Q: The target is RPA interacting protein from Sauria, possibly just one domain of it. Its sequence is: MEVEWKALQSLDSQLPSLRKQDSSQMLEELAVLDEIQQELILQEQLAIEEYEQSLKFEEECLNAMLDGLDTEHHIICPVCRRNNLSVISNMVACQCGLCINSLGMTEEKLQLLLEESLMEHSQHCQHCPEFTVTNMMEEANLLMSCQACDSWTVIF

The starting design is a 66-residue minibinder: NPPLSSIRKYRPKLDKIFVAMLLINRSGGGGDKKEAKEFIKSILLYIKDSMEKDREEFKREVKERR

Predicted starting complex, target first:
């Protein structure tokens, strides 16, 4: 303790020169530490946001299924899994952006097509298929595919 | 350290339940359809409770690190 104070008193007689050099080095070190702290804070915030977004998607899919159990007339969109399909004037649409023209389509026909495609798939594969919209030659179709068995089926 | 396992945890189960819901109308007699819906609902509610517990655990871990 006393020895350290005497060393500091000796440095005081040279303060103008030493303060300039020490101050510049300390400012650079503090700047580096501040950058590291800001990076760690940002990484934590990104991880929190990513977790909340992931959980939000799963919760929305789950809640759509809970609501669908109480409603017999609605078909959950197999592409987005969060909204119901609408069948309007020979068009199948969803808030997610799905829009497919189909003449004579009804909710009953659409439900049957989905059921038949899934039942046929289940006879040879135990994995869950995926649904996507294809846009080929100015026509949109609903495609069911499975990466496990390399199958694909146009639903409509 | 954030829990990495929570990012992938529920999607495969939700996919299987979704397929089951699409096929529920092909189940036999009307009583079986009602029982299947009740079974699916109970599974969905169990998963919902599990998701909420995971969210609370994550929030607690974040507070402890701050």
């Amino acid at each position: 303790m006393e020895v350290e104070w005497k060393a500091l008193q000796s440095l005081d007689s040279q303060l103008p020169s030493l303060r300039k050099q020490d101050s510049s080095q300390m400012l650079e070190e503090l700047a580096v530490l501040d950058e590291i702290q800001q990076e760690l804070i940002l990484q934590e915030q990104l991880a929190i946001e990513e977790y909340e977004q992931s959980l939000k998607f799963e919760e929305e899919c789950l809640n759509a299924m809970l609501d669908g159990l109480d409603t017999e007339h609605h078909i959950i969109c197999p592409v987005c899994r969060r909204n119901n399909l609408s069948v309007i004037s020979n068009m199948v649409a969803c808030q997610c952006g799905l829009c497919i023209n189909s003449l004579g389509m009804t909710e009953e026909k659409l439900q049957l097509l989905l059921e038949e495609s899934l039942m046929e798939h289940s006879q040879h594969c135990q994995h869950c298929p995926e649904f996507t919209v294809t846009n080929m030659m100015e026509e949109a179709n609903l495609l069911m595919s499975c990466q496990a068995c390399d199958s694909w089926t146009v639903i409509f | 350290n954030p829990p990495l396992s929570s990012i992938r945890k529920y999607r495969p189960k939700l996919d299987k339940i979704f397929v089951a819901m699409l096929l529920i109308n092909r189940s036999g007699g009307g009583g079986d359809k009602k029982e299947a819906k009740e079974f699916i609902k109970s599974i969905l509610l169990y998963i919902k409770d599990s998701m909420e517990k995971d969210r609370e655990e994550f929030k607690r871990e974040v507070k402890e690190r701050r």

What is the site like?

A: It is mostly helical, with some loop residues, and mixes hydrophobic side chains with many acidic ones. The binder lays two helices against it. Every structure and binding outcome here is a prediction from modeled complexes, not a measurement.

Q: The first trial makes the binder substitutions L14H, D15E, V19A and K48M. L14 touches target E58, L62, M65 and R81, D15 pairs with target R81, V19 meets target L118, and K48 reaches target L62 and N63. Is the binder predicted to attach better?

A: No, it is predicted to attach far less well, and no reliable pose emerges. A polar histidine beside target L62 and M65 may be costly, but the four substitutions cannot be separated.

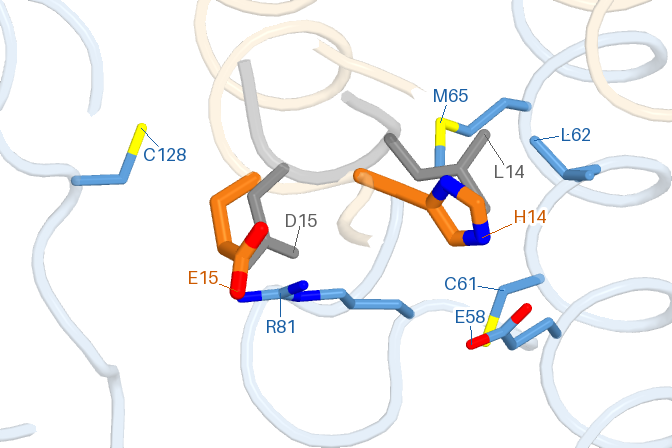
L14H and D15E near target E58, L62, M65 and R81, with old side chains gray, new ones orange and target residues blue. In every panel, a dashed line is a polar contact in that particular model; a bond that most other predictions lack is treated as absent in the text.

Q: Next come S6D, D15Y, K37Y and F58A. S6 touches target Y51, F58 touches target I48 and Y51, and D15 and K37 form salt bridges with target R81 and E72, respectively. Does this variant gain or lose predicted affinity?

A: It loses a great deal of predicted affinity, and the pose shifts. Y15 hydrogen-bonds to the backbone of target P129, but both salt bridges vanish, and D6 and A58 make no lasting contact. Those losses probably add up.

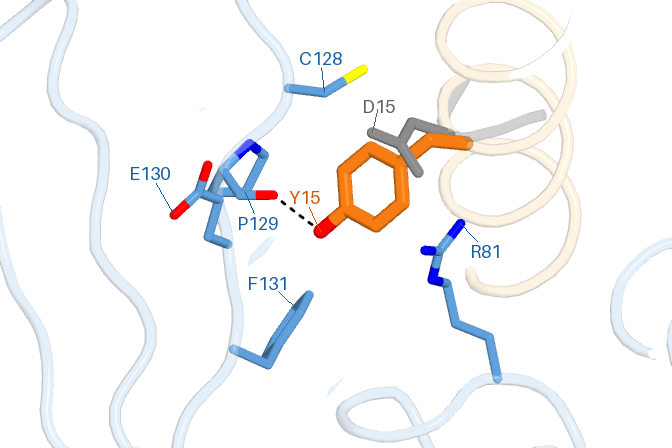
D15Y near target R81, C128 and P129.

Q: F18, in the binder's first helix, sits among target M65, I76, P78 and R81. What happens to modeled affinity with F18L?

A: Modeled affinity falls. Leucine reaches only target I76 and R81, and binder L14 loses its backbone hydrogen bond to target R81. The smaller side chain seems to fit this pocket less well than the ring.

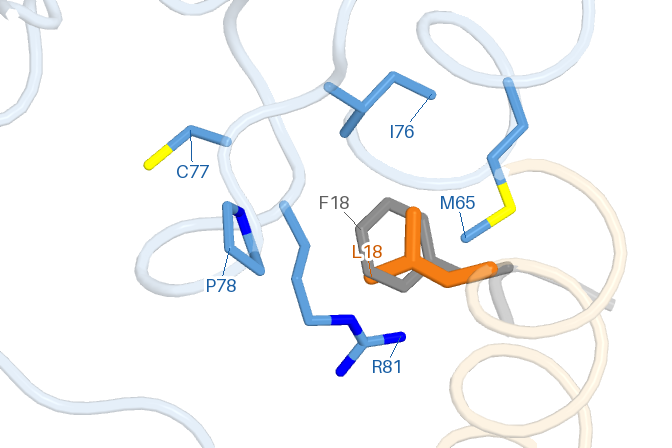
F18L among target M65, I76, P78 and R81.

Q: Consider N25R, R26L, D54A and F58Y. R26 pairs with target E115 and touches target M119, while F58 rests on target I48 and Y51. N25 and D54 only graze the target. Is this set likely to harm binding?

A: Yes, it is predicted to be very harmful. The binder finds no dependable placement, so contacts cannot show which substitution is responsible.

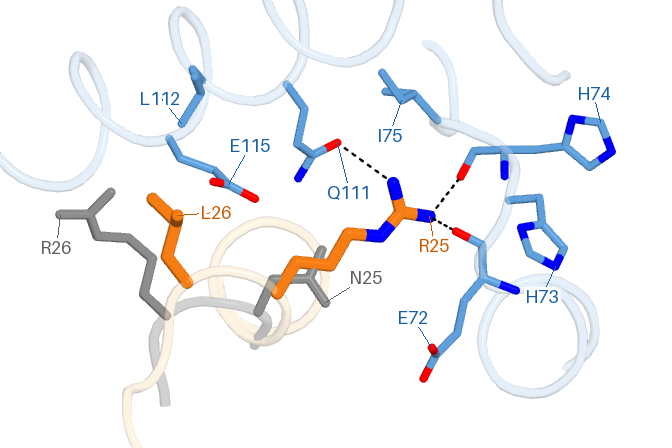
N25R and R26L near target E72, Q111 and E115.

Q: Is F58Y alone, at that second-helix contact with target I48 and Y51, a predicted upgrade over the running best?

A: No, it is predicted to be a sideways move. Tyrosine keeps target Y51 but lets go of target I48. Another ring appears acceptable here, so F58Y alone does not explain the previous trial.

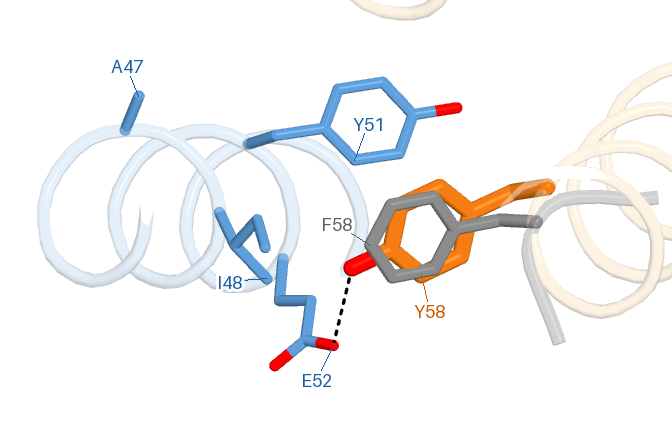
F58Y beside target I48 and Y51.

Q: R55, in the second helix, lies against target L55 and pairs with target E59. After R55P, is the binder expected to attach better?

A: No, it is expected to attach less well. Proline still touches target L55, but the salt bridge goes, and new contacts elsewhere do not compensate. Proline lacks the backbone hydrogen a helix needs, so strain may matter more than charge.

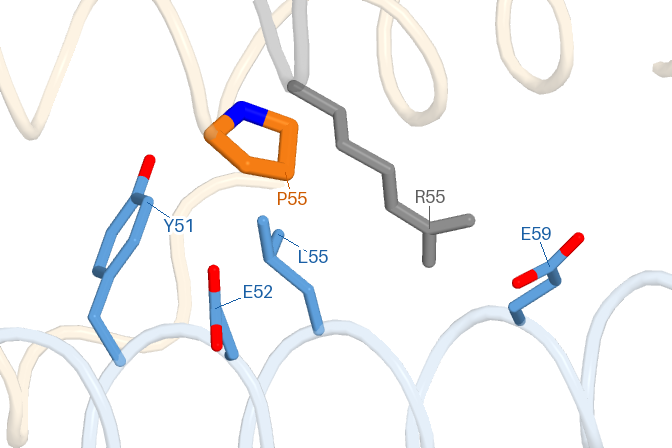
R55P near target L55 and E59.

Q: Farther along that helix, V62 touches target I48. Does V62F gain or lose computed affinity?

A: Neither; computed affinity is conserved. Phenylalanine touches the same residue, so its extra bulk apparently finds nothing more to grip.

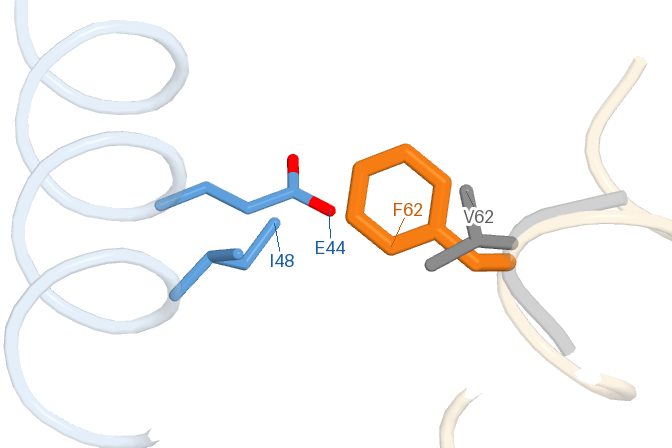
V62F near target E44 and I48.

Q: Now take K9E, R26Q, L44Y and R66H. R26 pairs with target E115, L44 nestles against target M65 and L66, and K9 and R66 merely brush the target. What happens to predicted affinity?

A: Predicted affinity falls sharply, with no trustworthy pose. Tyrosine may crowd the leucine's space, and E9 may repel target E58, but neither is tested alone.

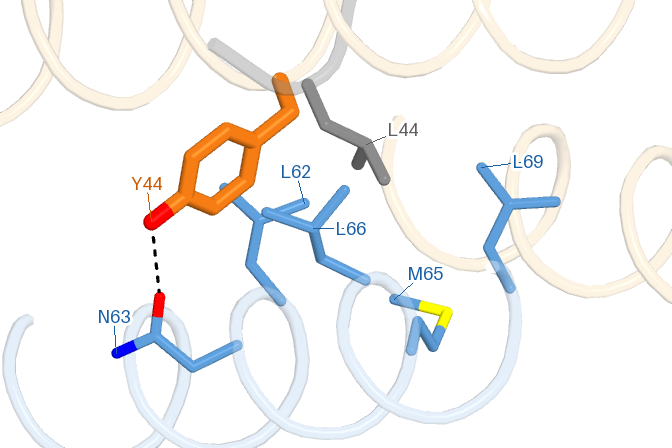
L44Y near target L62, M65 and L66.

Q: Is F18M, in the pocket of target M65, I76, P78 and R81, likely to harm binding?

A: Yes, the predicted harm is large. Methionine reaches the same residues, but binder L14 loses its hydrogen bond to target R81, and binder K16 leaves target C128. A flexible chain may support the neighboring contacts less well than a rigid ring.

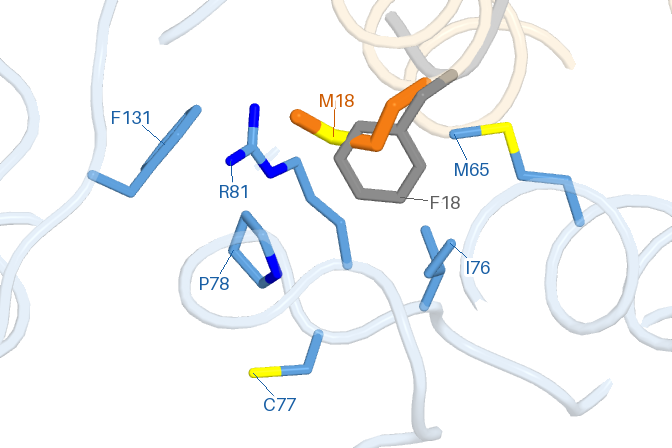
F18M among target M65, I76, P78 and R81.

Q: I47, in the second helix, leans on target L62. Is I47D a predicted upgrade?

A: No, it is a steep predicted downgrade, leaving no convincing pose. Aspartate probably puts a charge against a hydrophobic surface, with acidic target E58 nearby.

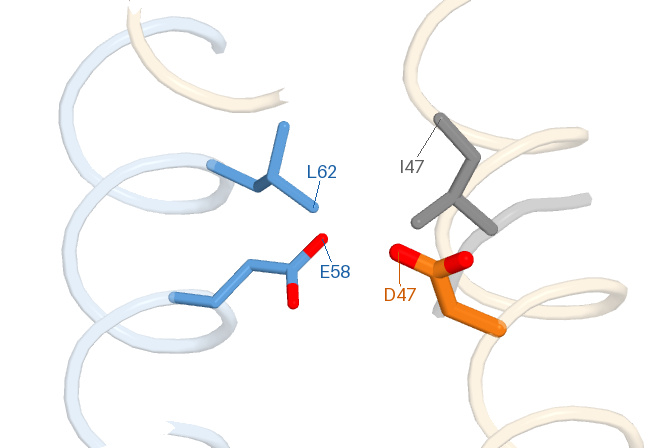
I47D near target E58 and L62.

Q: The next trial combines P3A, L22I, R26G and K41R. P3 has no stable contact, L22 meets target Q111 and L118, R26 meets target E115 and M119, and K41 touches target L69. Is the binder predicted to attach better?

A: Yes, it is predicted to attach better, and this replaces the starting design as the running best. A3 touches target Y51, I22 fits against target L114, E115 and L118, and R41 adds a salt bridge to target D70. G26 trades the salt bridge with target E115 for a backbone hydrogen bond, and binder L4 and I7 gain contacts. Broader packing and the new charge pair may both help, though no single substitution can be credited.

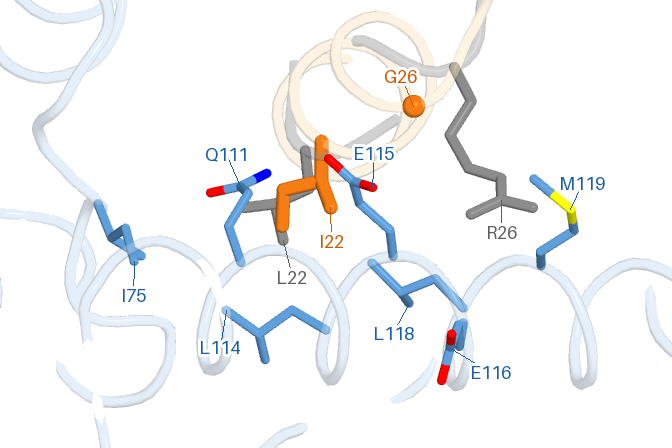
L22I and R26G near target L114, E115, L118 and M119.

Q: With those four carried forward, add F18Y, I22M, L44Q and R66G. F18 fills its pocket, I22 touches target L114, E115 and L118, L44 touches target L62, M65 and L66, and R66 has no regular partner. Is predicted affinity gained or lost?

A: Much predicted affinity is lost. Y18 adds a hydrogen bond to the backbone of target I76 and Q44 keeps its neighbors, but M22 leaves target E115. The bond from binder L14 to target R81 disappears again. Polar groups may sit poorly in these hydrophobic spots, though the cause is not isolated.

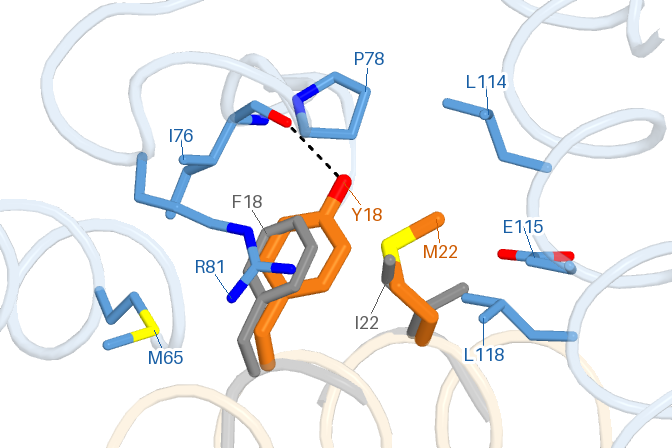
F18Y and I22M near target I76, R81, L114 and L118.

Q: Then come I7E, M21F, R55M and V62I. I7 touches target Y51, S54 and L55, and M21 touches target M65, G68 and L69. R55 pairs with target E59, and V62 meets target I48. What happens to modeled affinity?

A: Modeled affinity holds steady. F21 adds target I76, M55 moves to target Y51 and E52, and I62 to target E44. E7 loses its packing and sits near like-charged target E58. Gains and losses may cancel.

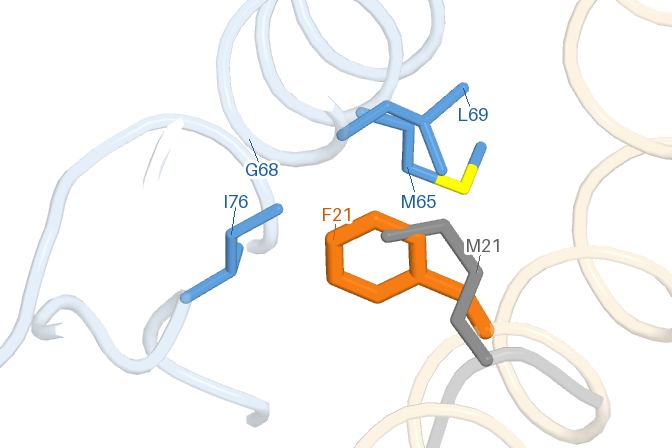
M21F near target M65, G68, L69 and I76.

Q: What about D15W, F18E, N25R and L44Y? D15 pairs with target R81, F18 and L44 both touch target M65 and its neighbors, and N25 skims target Q111 and E115. Is harm to binding likely?

A: Yes, severe harm is predicted, and the binder has no settled position. A charge in place of the F18 ring is a plausible cause, but the other substitutions could contribute.

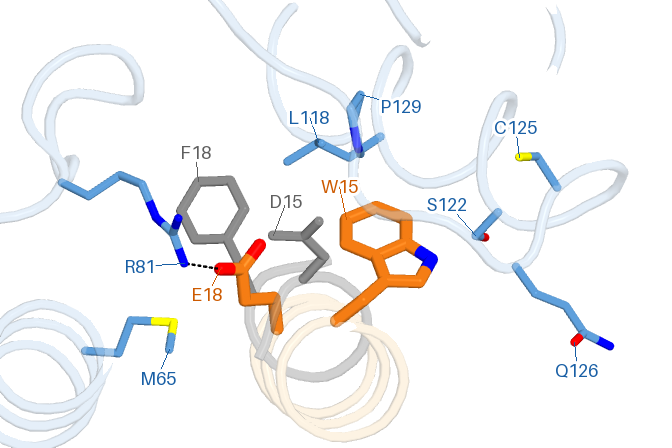
D15W and F18E near target M65, R81 and L118.

Q: I7, early in the first helix, rests on target Y51, S54 and L55. Is I7V a predicted upgrade?

A: No, the prediction is a sideways move. Valine keeps the same partners, so isoleucine's extra carbon seems dispensable.

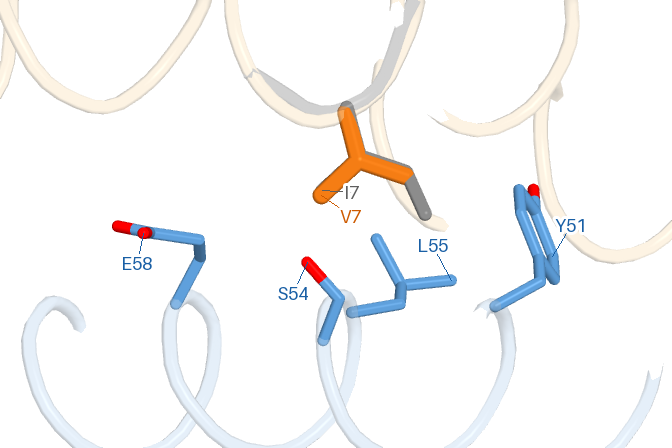
I7V beside target Y51, S54 and L55.

Q: P12, also in the first helix, makes no sustained contact with the target. After P12E, is the binder expected to attach better?

A: Yes, it is expected to attach better, and P12E joins the running best. Contacts do not explain this: E12 has no steady partner either, and binder M21 loses target G68. Removing a proline may stabilize the helix.

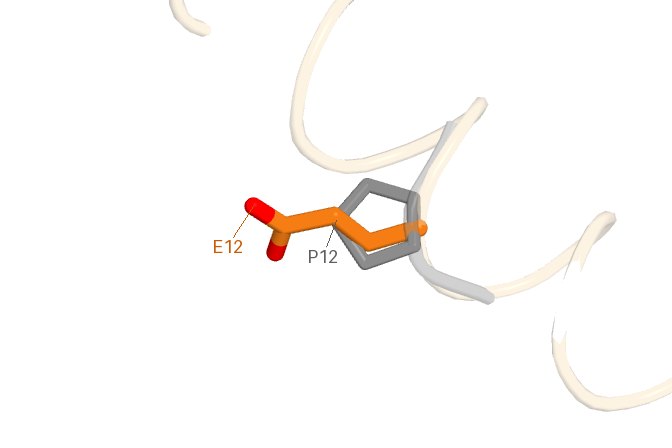
P12E, with no target residue near enough to draw.

Q: F39, in the second helix, also lacks a lasting target contact. Does F39R gain or lose computed affinity?

A: Neither; computed affinity is conserved. Arginine stays out of the interface too, which probably explains the tolerance.

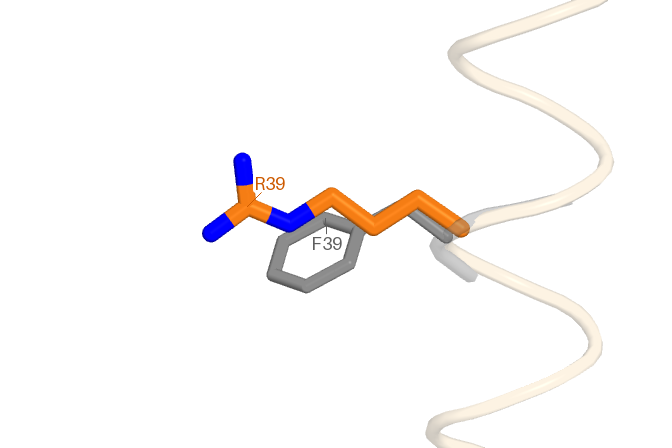
F39R, with no target residue within drawing range.

Q: Take I22T, R41K, R55V and R65H. I22 touches target L114, E115 and L118, R41 pairs with target D70, R55 lies on target L55, and R65 grazes target E44. What happens to predicted affinity?

A: Predicted affinity falls. T22 loses target L114, K41 loses the salt bridge, V55 shifts to target Y51 and E52, and H65 has no firm contact. Undoing the earlier gains at binder positions 22 and 41 may be the reason, though neither is isolated.

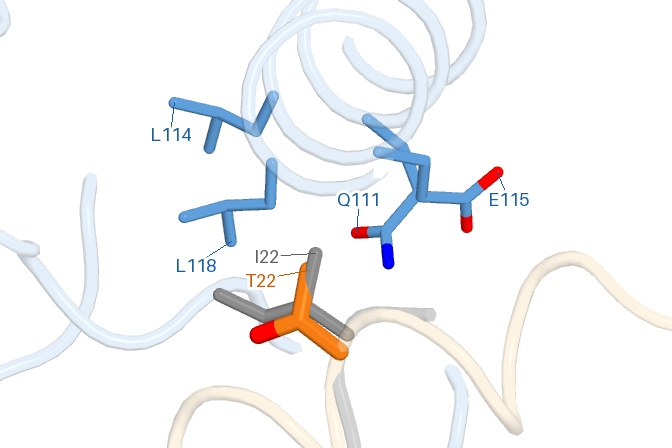
I22T near target L114, E115 and L118.

Q: Which design is best overall?

A: The one carrying P3A, P12E, L22I, R26G and K41R. It is predicted to bind better than the start, with a confidently modeled interface. Its sequence is: NPALSSIRKYREKLDKIFVAMILINGSGGGGDKKEAKEFIRSILLYIKDSMEKDREEFKREVKERR

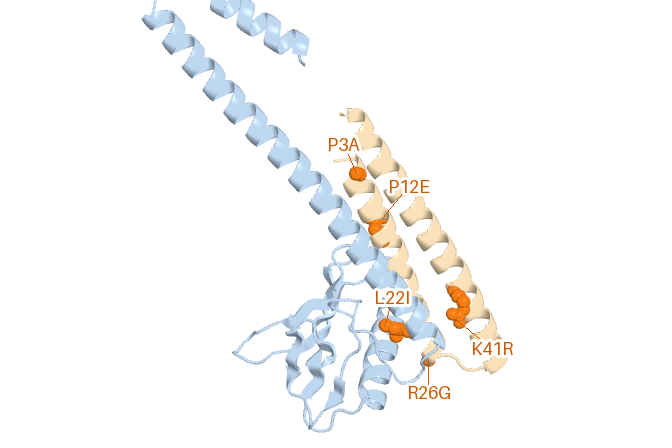
The final complex, with the target pale blue, the binder pale orange and side chains that differ from the start as orange spheres.

Q: What does this target want from a binder?

A: The predictions favor a hydrophobic face, with binder L14, F18, M21, L44 and I47 covering the region around target L62, M65 and L69. Single substitutions give the clearest support for phenylalanine at 18 and against an acid at 47. Grouped substitutions suggest, less firmly, isoleucine at 22 against target L114 and L118, and salt bridges from binder D15 to target R81 and binder R41 to target D70.

Binder positions 7, 58 and 62 tolerate the similar or hydrophobic replacements tried singly, and 39 accepts a charge. The predictions favor avoiding proline at helical positions 12 and 55, keeping polar groups out of the hydrophobic face, and preserving the fit of F18, since touching the same target residues does not make another side chain its equal.